The target is a bacterial type II toxin-antitoxin system toxin of the RelE/ParE family.

Target sequence: MSYTLKFAPQTKKDLKKLPVYIQKFILNSLKEFANNFSNEYEAELIKTGKIKKLKGEWEGFYRLRLRTYRVIYQKNANELVILIIRISHRKNIYL

Starting binder sequence: QKKKKKIINYNFDKKLSKEEIKKVLEKVSKQLEKLGLKEDAEDVKDEIKAMDKEDYQNYPFHFTAEKDGVVITVTFPKAEQQ

Modelled complex:
Amino acid sequence: MSYTLKFAPQTKKDLKKLPVYIQKFILNSLKEFANNFSNEYEAELIKTGKIKKLKGEWEGFYRLRLRTYRVIYQKNANELVILIIRISHRKNIYL
Amino acid sequence: QKKKKKIINYNFDKKLSKEEIKKVLEKVSKQLEKLGLKEDAEDVKDEIKAMDKEDYQNYPFHFTAEKDGVVITVTFPKAEQQ
């Protein structure tokens, strides 16, 4: 059973700021991420540093590293949804 | 006395081959590791791995990282090289 990707409205604006080939890379990476998603998969990515569990005002959100880009997401296990909140280059992500 | 930032700039005025770029990025990742910038070093290593993919495009690429008064900057290509 795989998670469905959903995108918050701001992410469309975030993507449009990036080169088209980067948009394709990020979207393909996120599709694979959701298709492989499980609690065990996420925990492995946290151990390797690909995912960081956010704290403070971002409690309940996660940051995924994709090359020099960052993706902030939430998950909803009841609906099997990965909600993408923000996408940015590493120095431009709001945290 | 001079107590200022040290700038290490990998600025490319000419087109480099994929292999030359990988060698530069390998040097950059080692310098980042020496500075203790582990996440920055991993980003650079991920870029090197991505260069082996068919759909990789390295335009424009800009990377910068800073710690303890040392700034590392990398740009490929600098002026839209052919």

All structures and all shifts in binding described here are computed, not measured.

## Mutant 1: positions 47 and 57

Binding-wise, the Glu47Tyr/Gln57Leu mutant is predicted to be severely impaired relative to the starting design, the first incumbent. Binder Glu47, in helix 2, forms a salt bridge with target Arg67, while loop residue Gln57 only grazes target Tyr21. The mutant has no reliable docked position, plausibly because tyrosine lacks the charge to hold the arginine. Neither change is kept.

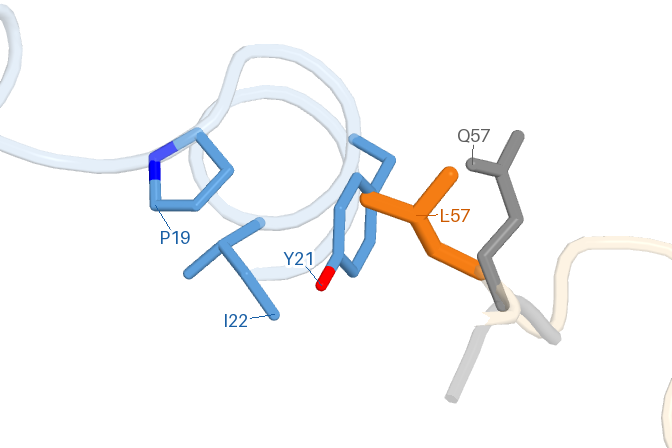
Gln57Leu is overlaid on the earlier pose near target Pro19, Tyr21 and Ile22, with the old side chain gray, the new one orange and target residues blue. In every panel, a dashed line is a polar contact in that particular model; the text goes by what most predictions agree on, which may be fewer bonds.

## Mutant 2: positions 56, 59 and 63

Per the model, combining Tyr56Trp, Tyr59Asn and Phe63Trp probably lowers affinity. The binder's loop tyrosines 56 and 59 only brush target Arg67 and Tyr21, respectively, whereas Phe63, in strand 2, rests against target Arg90. Tryptophan may be too large there, but the mutant's placement is too uncertain to tell. The incumbent stays.

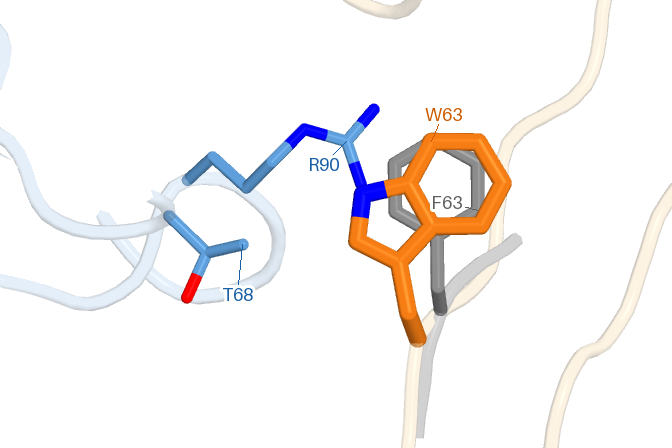
Phe63Trp is shown with target Thr68 and Arg90.

## Mutant 3: positions 43 and 57

Predicted binding strength for Asp43Glu with Gln57Phe seems far lower than for the incumbent. Binder Asp43, in helix 2, pairs with target Arg65, Arg70 and Arg90, while Gln57 is peripheral. No dependable complex emerges. Glutamate keeps the charge but adds a methylene, which may misplace the carboxylate among these arginines, although Phe57 could also contribute. Both changes are dropped.

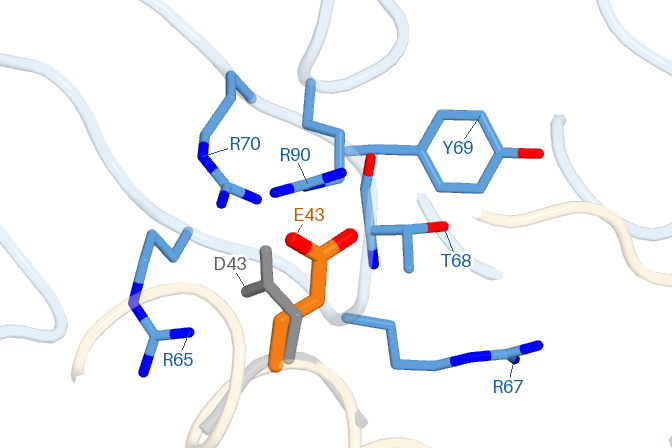
Asp43Glu is overlaid on the earlier pose among target Arg65, Arg70 and Arg90.

## Mutant 4: positions 47 and 56

Binding-wise, the Glu47Ser/Tyr56Glu mutant is computed to be strongly impaired. Its docking is unresolved. Serine is short and neutral, so it cannot reproduce the salt bridge from binder Glu47 to target Arg67. An acid at position 56, on the fringe of the same arginine, apparently fails to compensate. The incumbent stands.

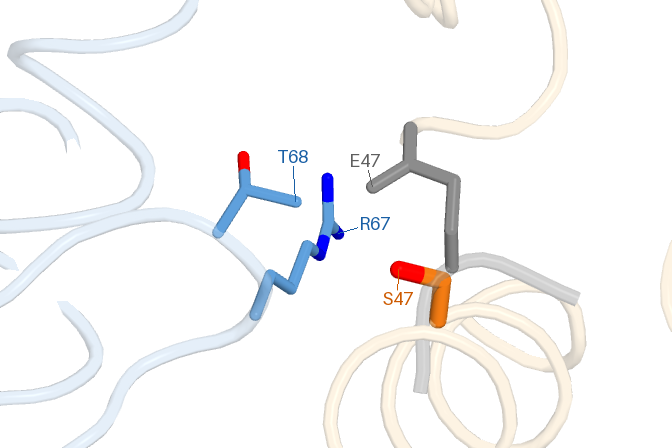
Glu47Ser is shown with target Arg67 and Thr68.

## Mutant 5: positions 50 and 65

Per the model, Ala50Phe with Ala65Ser probably boosts affinity. Binder Ala50, in helix 2, lies against target Arg67; phenylalanine keeps that contact and also reaches target Phe25. Binder Ser65, in strand 2, skims target Arg90 and Lys91, where alanine had no stable contact. The added aromatic packing is the likelier cause, though the changes are not separated. This mutant becomes the incumbent.

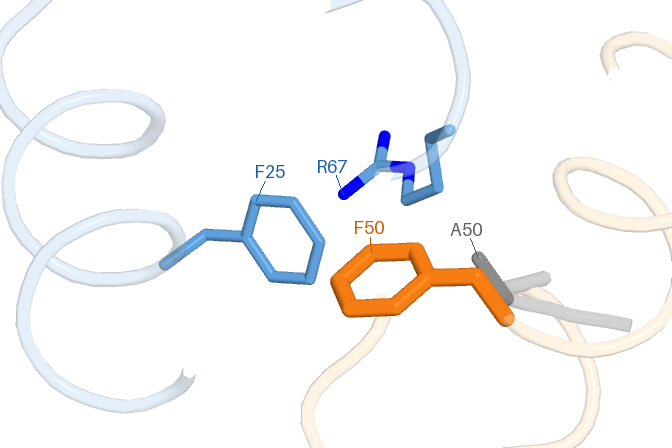
Ala50Phe is shown with target Phe25 and Arg67.

## Mutant 6: positions 46, 49 and 59

Predicted binding strength for the Asp46Glu/Lys49Glu/Tyr59His mutant seems higher than for the incumbent. Binder Glu46, in helix 2, retains aspartate's salt bridges to target Lys50 and Arg65 and its packing on target Arg67. It adds a hydrogen bond to the Arg67 backbone, presumably through its longer reach.

Binder position 49 has no lasting contact either way, although an acid may suit this basic surface. His59 rests on target Tyr21, as Tyr59 does in the preceding design. All three changes carry forward, with the credit undivided.

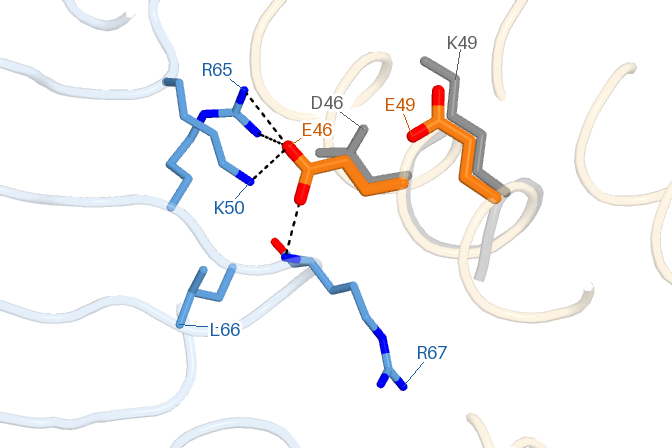
Asp46Glu and Lys49Glu are shown with target Lys50, Arg65 and Arg67.

## Mutant 7: positions 46 and 64

Binding-wise, the Glu46Phe/Thr64Tyr mutant is expected to be heavily impaired. No convincing binding arrangement is found. Phenylalanine can supply neither the salt bridges nor the side-chain hydrogen bond of binder Glu46. Binder Thr64, in strand 2, makes a backbone hydrogen bond to target Arg90, which a bulky ring might disturb indirectly. Both changes are discarded.

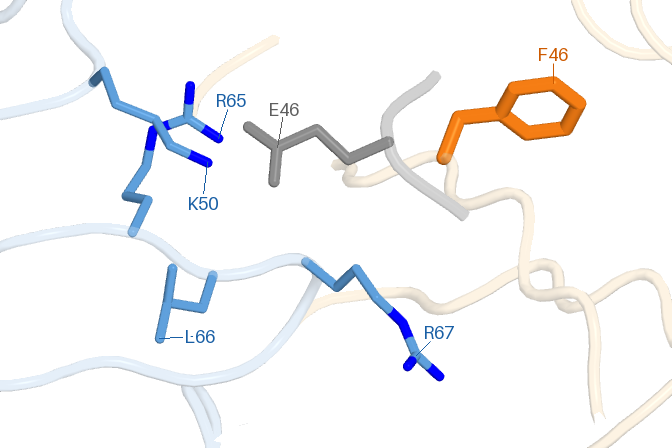
Glu46Phe is overlaid on the earlier pose beside target Lys50, Arg65 and Arg67.

## Mutant 8: positions 40, 42 and 82

Per the model, Asp40Asn, Glu42Asp and Gln82Arg together probably lower affinity sharply. Binder Asp40, in helix 2, forms a salt bridge with target Arg90; Glu42 hardly meets target Arg65, and terminal Gln82 has no consistent contact. The mutant cannot be placed with confidence. Asparagine resembles aspartate but is neutral, making the lost charge the leading suspect. The incumbent is retained.

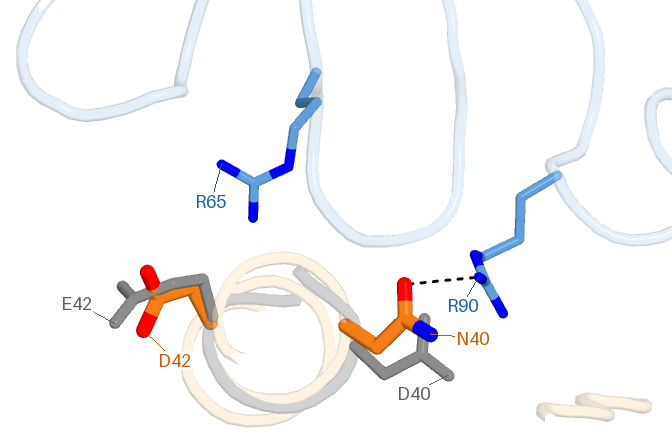
Asp40Asn and Glu42Asp are shown with target Arg65 and Arg90.

## Mutant 9: positions 44 and 62

Predicted binding strength for Val44Ile with His62Glu seems about level with the incumbent. Neither binder position, in helix 2 and strand 2 respectively, holds a contact with the target before or after. Binder Glu47 gains packing against target Thr68, without evident benefit. The changes are not adopted.

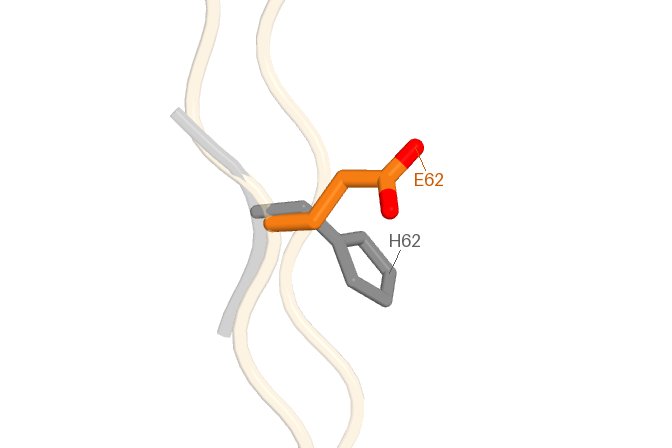
His62Glu is shown with no target residue close enough to draw.

## Mutant 10: positions 39, 40 and 59

Binding-wise, the Glu39Lys/Asp40Asn/His59Phe mutant is predicted to be greatly impaired. Binder Glu39, in helix 2, pairs with target Arg63 and Arg70 and leans on target Arg65. Lysine would likely be repelled there, while Asn40 again removes the charge facing target Arg90. Without a trustworthy pose, the effect of Phe59 at target Tyr21 is unknown. The incumbent remains.

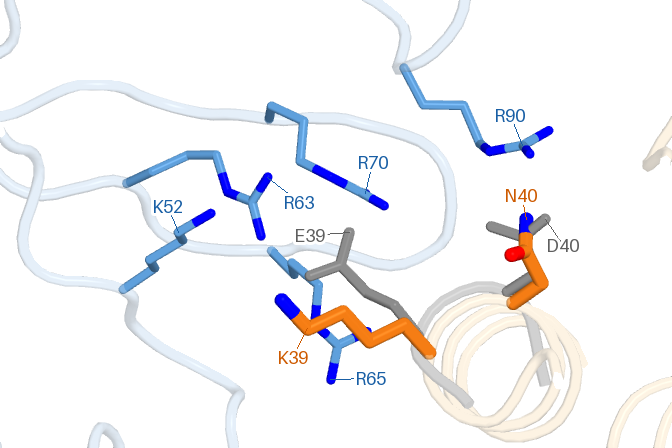
Glu39Lys and Asp40Asn are overlaid on the earlier pose near target Arg63, Arg65, Arg70 and Arg90.

## Mutant 11: positions 46, 59 and 63

Per the model, the Glu46Tyr/His59Trp/Phe63Tyr combination probably lowers affinity substantially. No well-defined complex results. As in mutant 7, a neutral ring replaces the binder acid serving target Lys50 and Arg65. Binder Trp59 adds bulk near target Tyr21, and Tyr63 adds a hydroxyl to the ring that meets target Thr68 and Arg90; either could compound the loss. None is kept.

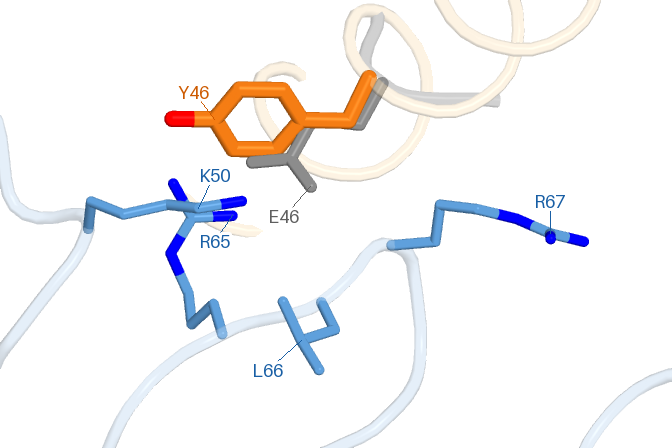
Glu46Tyr is overlaid on the earlier pose beside target Lys50, Arg65 and Arg67.

## Mutant 12: positions 40, 46 and 50

Predicted binding strength for the Asp40Glu/Glu46Asp/Phe50Ala mutant seems lower than for the incumbent. Binder Glu40 preserves the salt bridge to target Arg90. Binder Asp46 still engages target Lys50 and Arg67 but loses the Arg65 bridge and the backbone hydrogen bond, and binder Ala50 no longer reaches target Phe25.

Elsewhere, binder Glu42 picks up target Arg65 and Gln57 settles against target Tyr21, apparently without making up the deficit. The result supports Glu46 and Phe50 without isolating either, and both stay.

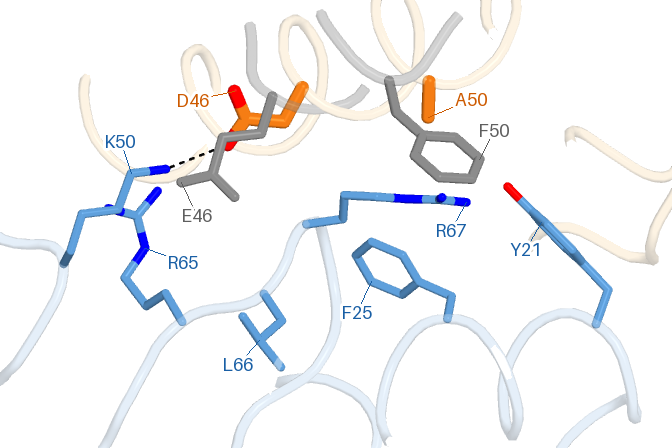
Glu46Asp and Phe50Ala are shown with target Phe25, Lys50, Arg65 and Arg67.

## Mutant 13: positions 43 and 64

Binding-wise, the Asp43Tyr/Thr64Trp mutant is computed to be severely impaired. Its position on the target is uncertain. Besides bridging the target's arginines, binder Asp43 sits against target Arg67 and Thr68, so tyrosine probably both removes a needed charge and crowds the site. Binder Trp64 may also upset the backbone hydrogen bond to target Arg90. The incumbent holds.

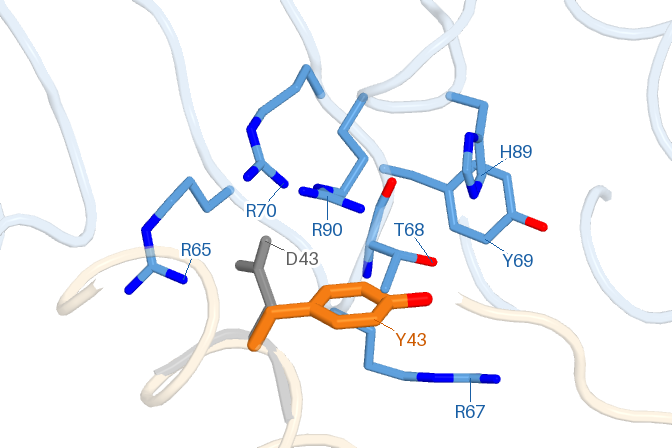
Asp43Tyr is overlaid on the earlier pose among target Arg65, Arg67, Thr68, Arg70 and Arg90.

## Mutant 14: positions 15, 44 and 58

Per the model, Lys15Pro, Val44Ile and Asn58Gly together probably boost affinity greatly. None of these binder positions contacts the target steadily, before or after. The only addition is packing of binder Glu46 against target Lys50, so the contacts do not explain a gain this large.

Proline restricts the backbone and glycine permits unusual turns, so the loop changes at 15 and 58 may favor the bound conformation. Val44Ile brought no evident gain alongside His62Glu in mutant 9. All three changes enter the new incumbent.

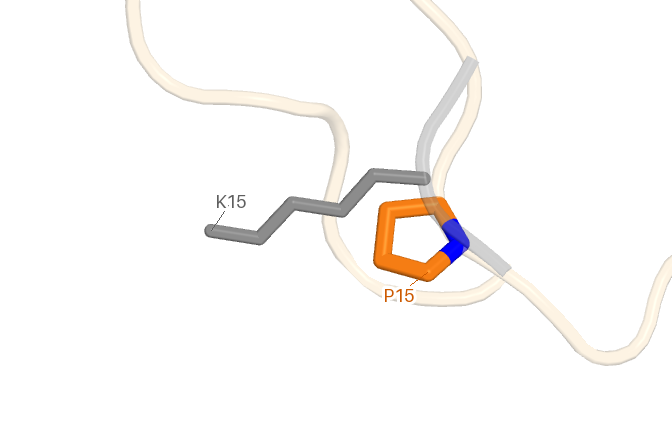
Lys15Pro is shown with no target residue close enough to draw.

## Mutant 15: positions 43 and 63

Predicted binding strength for Asp43Met with Phe63Leu seems much lower than for the incumbent. The mutant has no credible docking. Methionine offers the target's arginine cluster no countercharge, and leucine removes the flat binder ring lying against target Thr68 and Arg90. Taken with mutants 3 and 13, this suggests that position 43 needs both a negative charge and a short side chain. Neither change is retained.

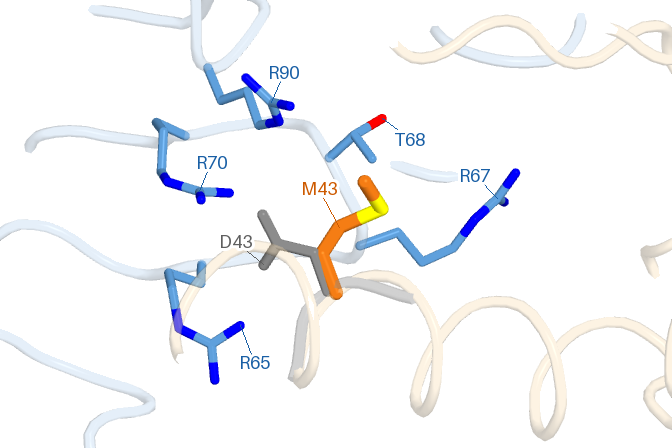
Asp43Met is overlaid on the earlier pose among target Arg65, Arg70 and Arg90.

## Mutant 16: positions 50, 59 and 64

Binding-wise, the Phe50Asp/His59Val/Thr64Gln mutant is predicted to be strongly impaired. Binder Asp50 stays against target Arg67, gaining a salt bridge to it and a hydrogen bond to target Tyr21, but gives up target Phe25. Binder Val59 only grazes target Pro19 and Tyr21, although Gln57 now packs against the latter.

Binder Gln64 keeps the backbone hydrogen bond to target Arg90 but loses the one Thr64 makes to Lys91 in the incumbent. The new polar contacts seem unable to offset these losses, and the changes are dropped.

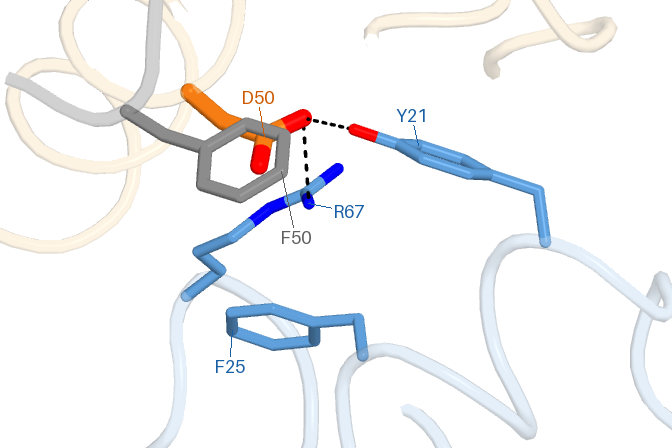
Phe50Asp is shown with target Tyr21, Phe25 and Arg67.

## Final design and target preferences

The best design is mutant 14, carrying Lys15Pro, Val44Ile, Asp46Glu, Lys49Glu, Ala50Phe, Asn58Gly, Tyr59His and Ala65Ser. It is predicted to bind far better than the starting design, with a confidently modelled interface.

Final binder sequence: QKKKKKIINYNFDKPLSKEEIKKVLEKVSKQLEKLGLKEDAEDIKEEIEFMDKEDYQGHPFHFTSEKDGVVITVTFPKAEQQ

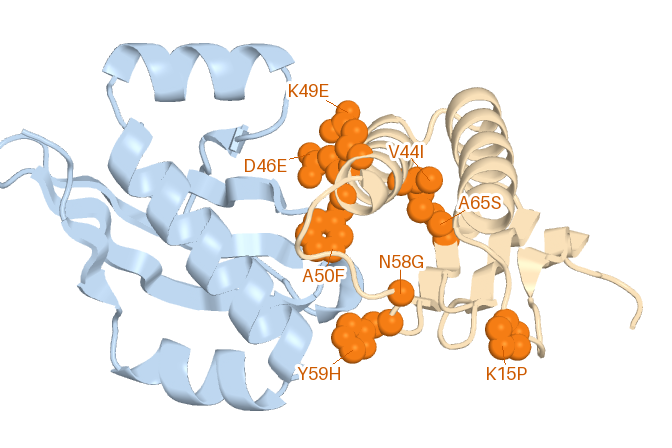
The final complex is shown with the target pale blue, the binder pale orange and side chains that differ from the start as orange spheres.

The predictions favor an acidic face on binder helix 2, matched to the target's basic residues. Glu39 serves target Arg63 and Arg70, an acid at 40 serves Arg90, and Glu47 serves Arg67. Length appears to matter too: short Asp43 fits among target Arg65, Arg70 and Arg90, while longer Glu46 reaches target Lys50, Arg65 and the Arg67 backbone.

Around these charges, the predictions favor rings: binder Phe50 against target Phe25 and Arg67, His59 against target Tyr21, and Phe63 against target Thr68 and Arg90. Binder Thr64 supports backbone hydrogen bonds to target Arg90 and Lys91, and Pro15 and Gly58 may help indirectly through loop shape.

Because every mutant combines changes, these assignments remain inferences. The predictions argue against neutralizing or reversing the interface acids, lengthening Asp43, shrinking Phe50, replacing Phe63 or enlarging Thr64.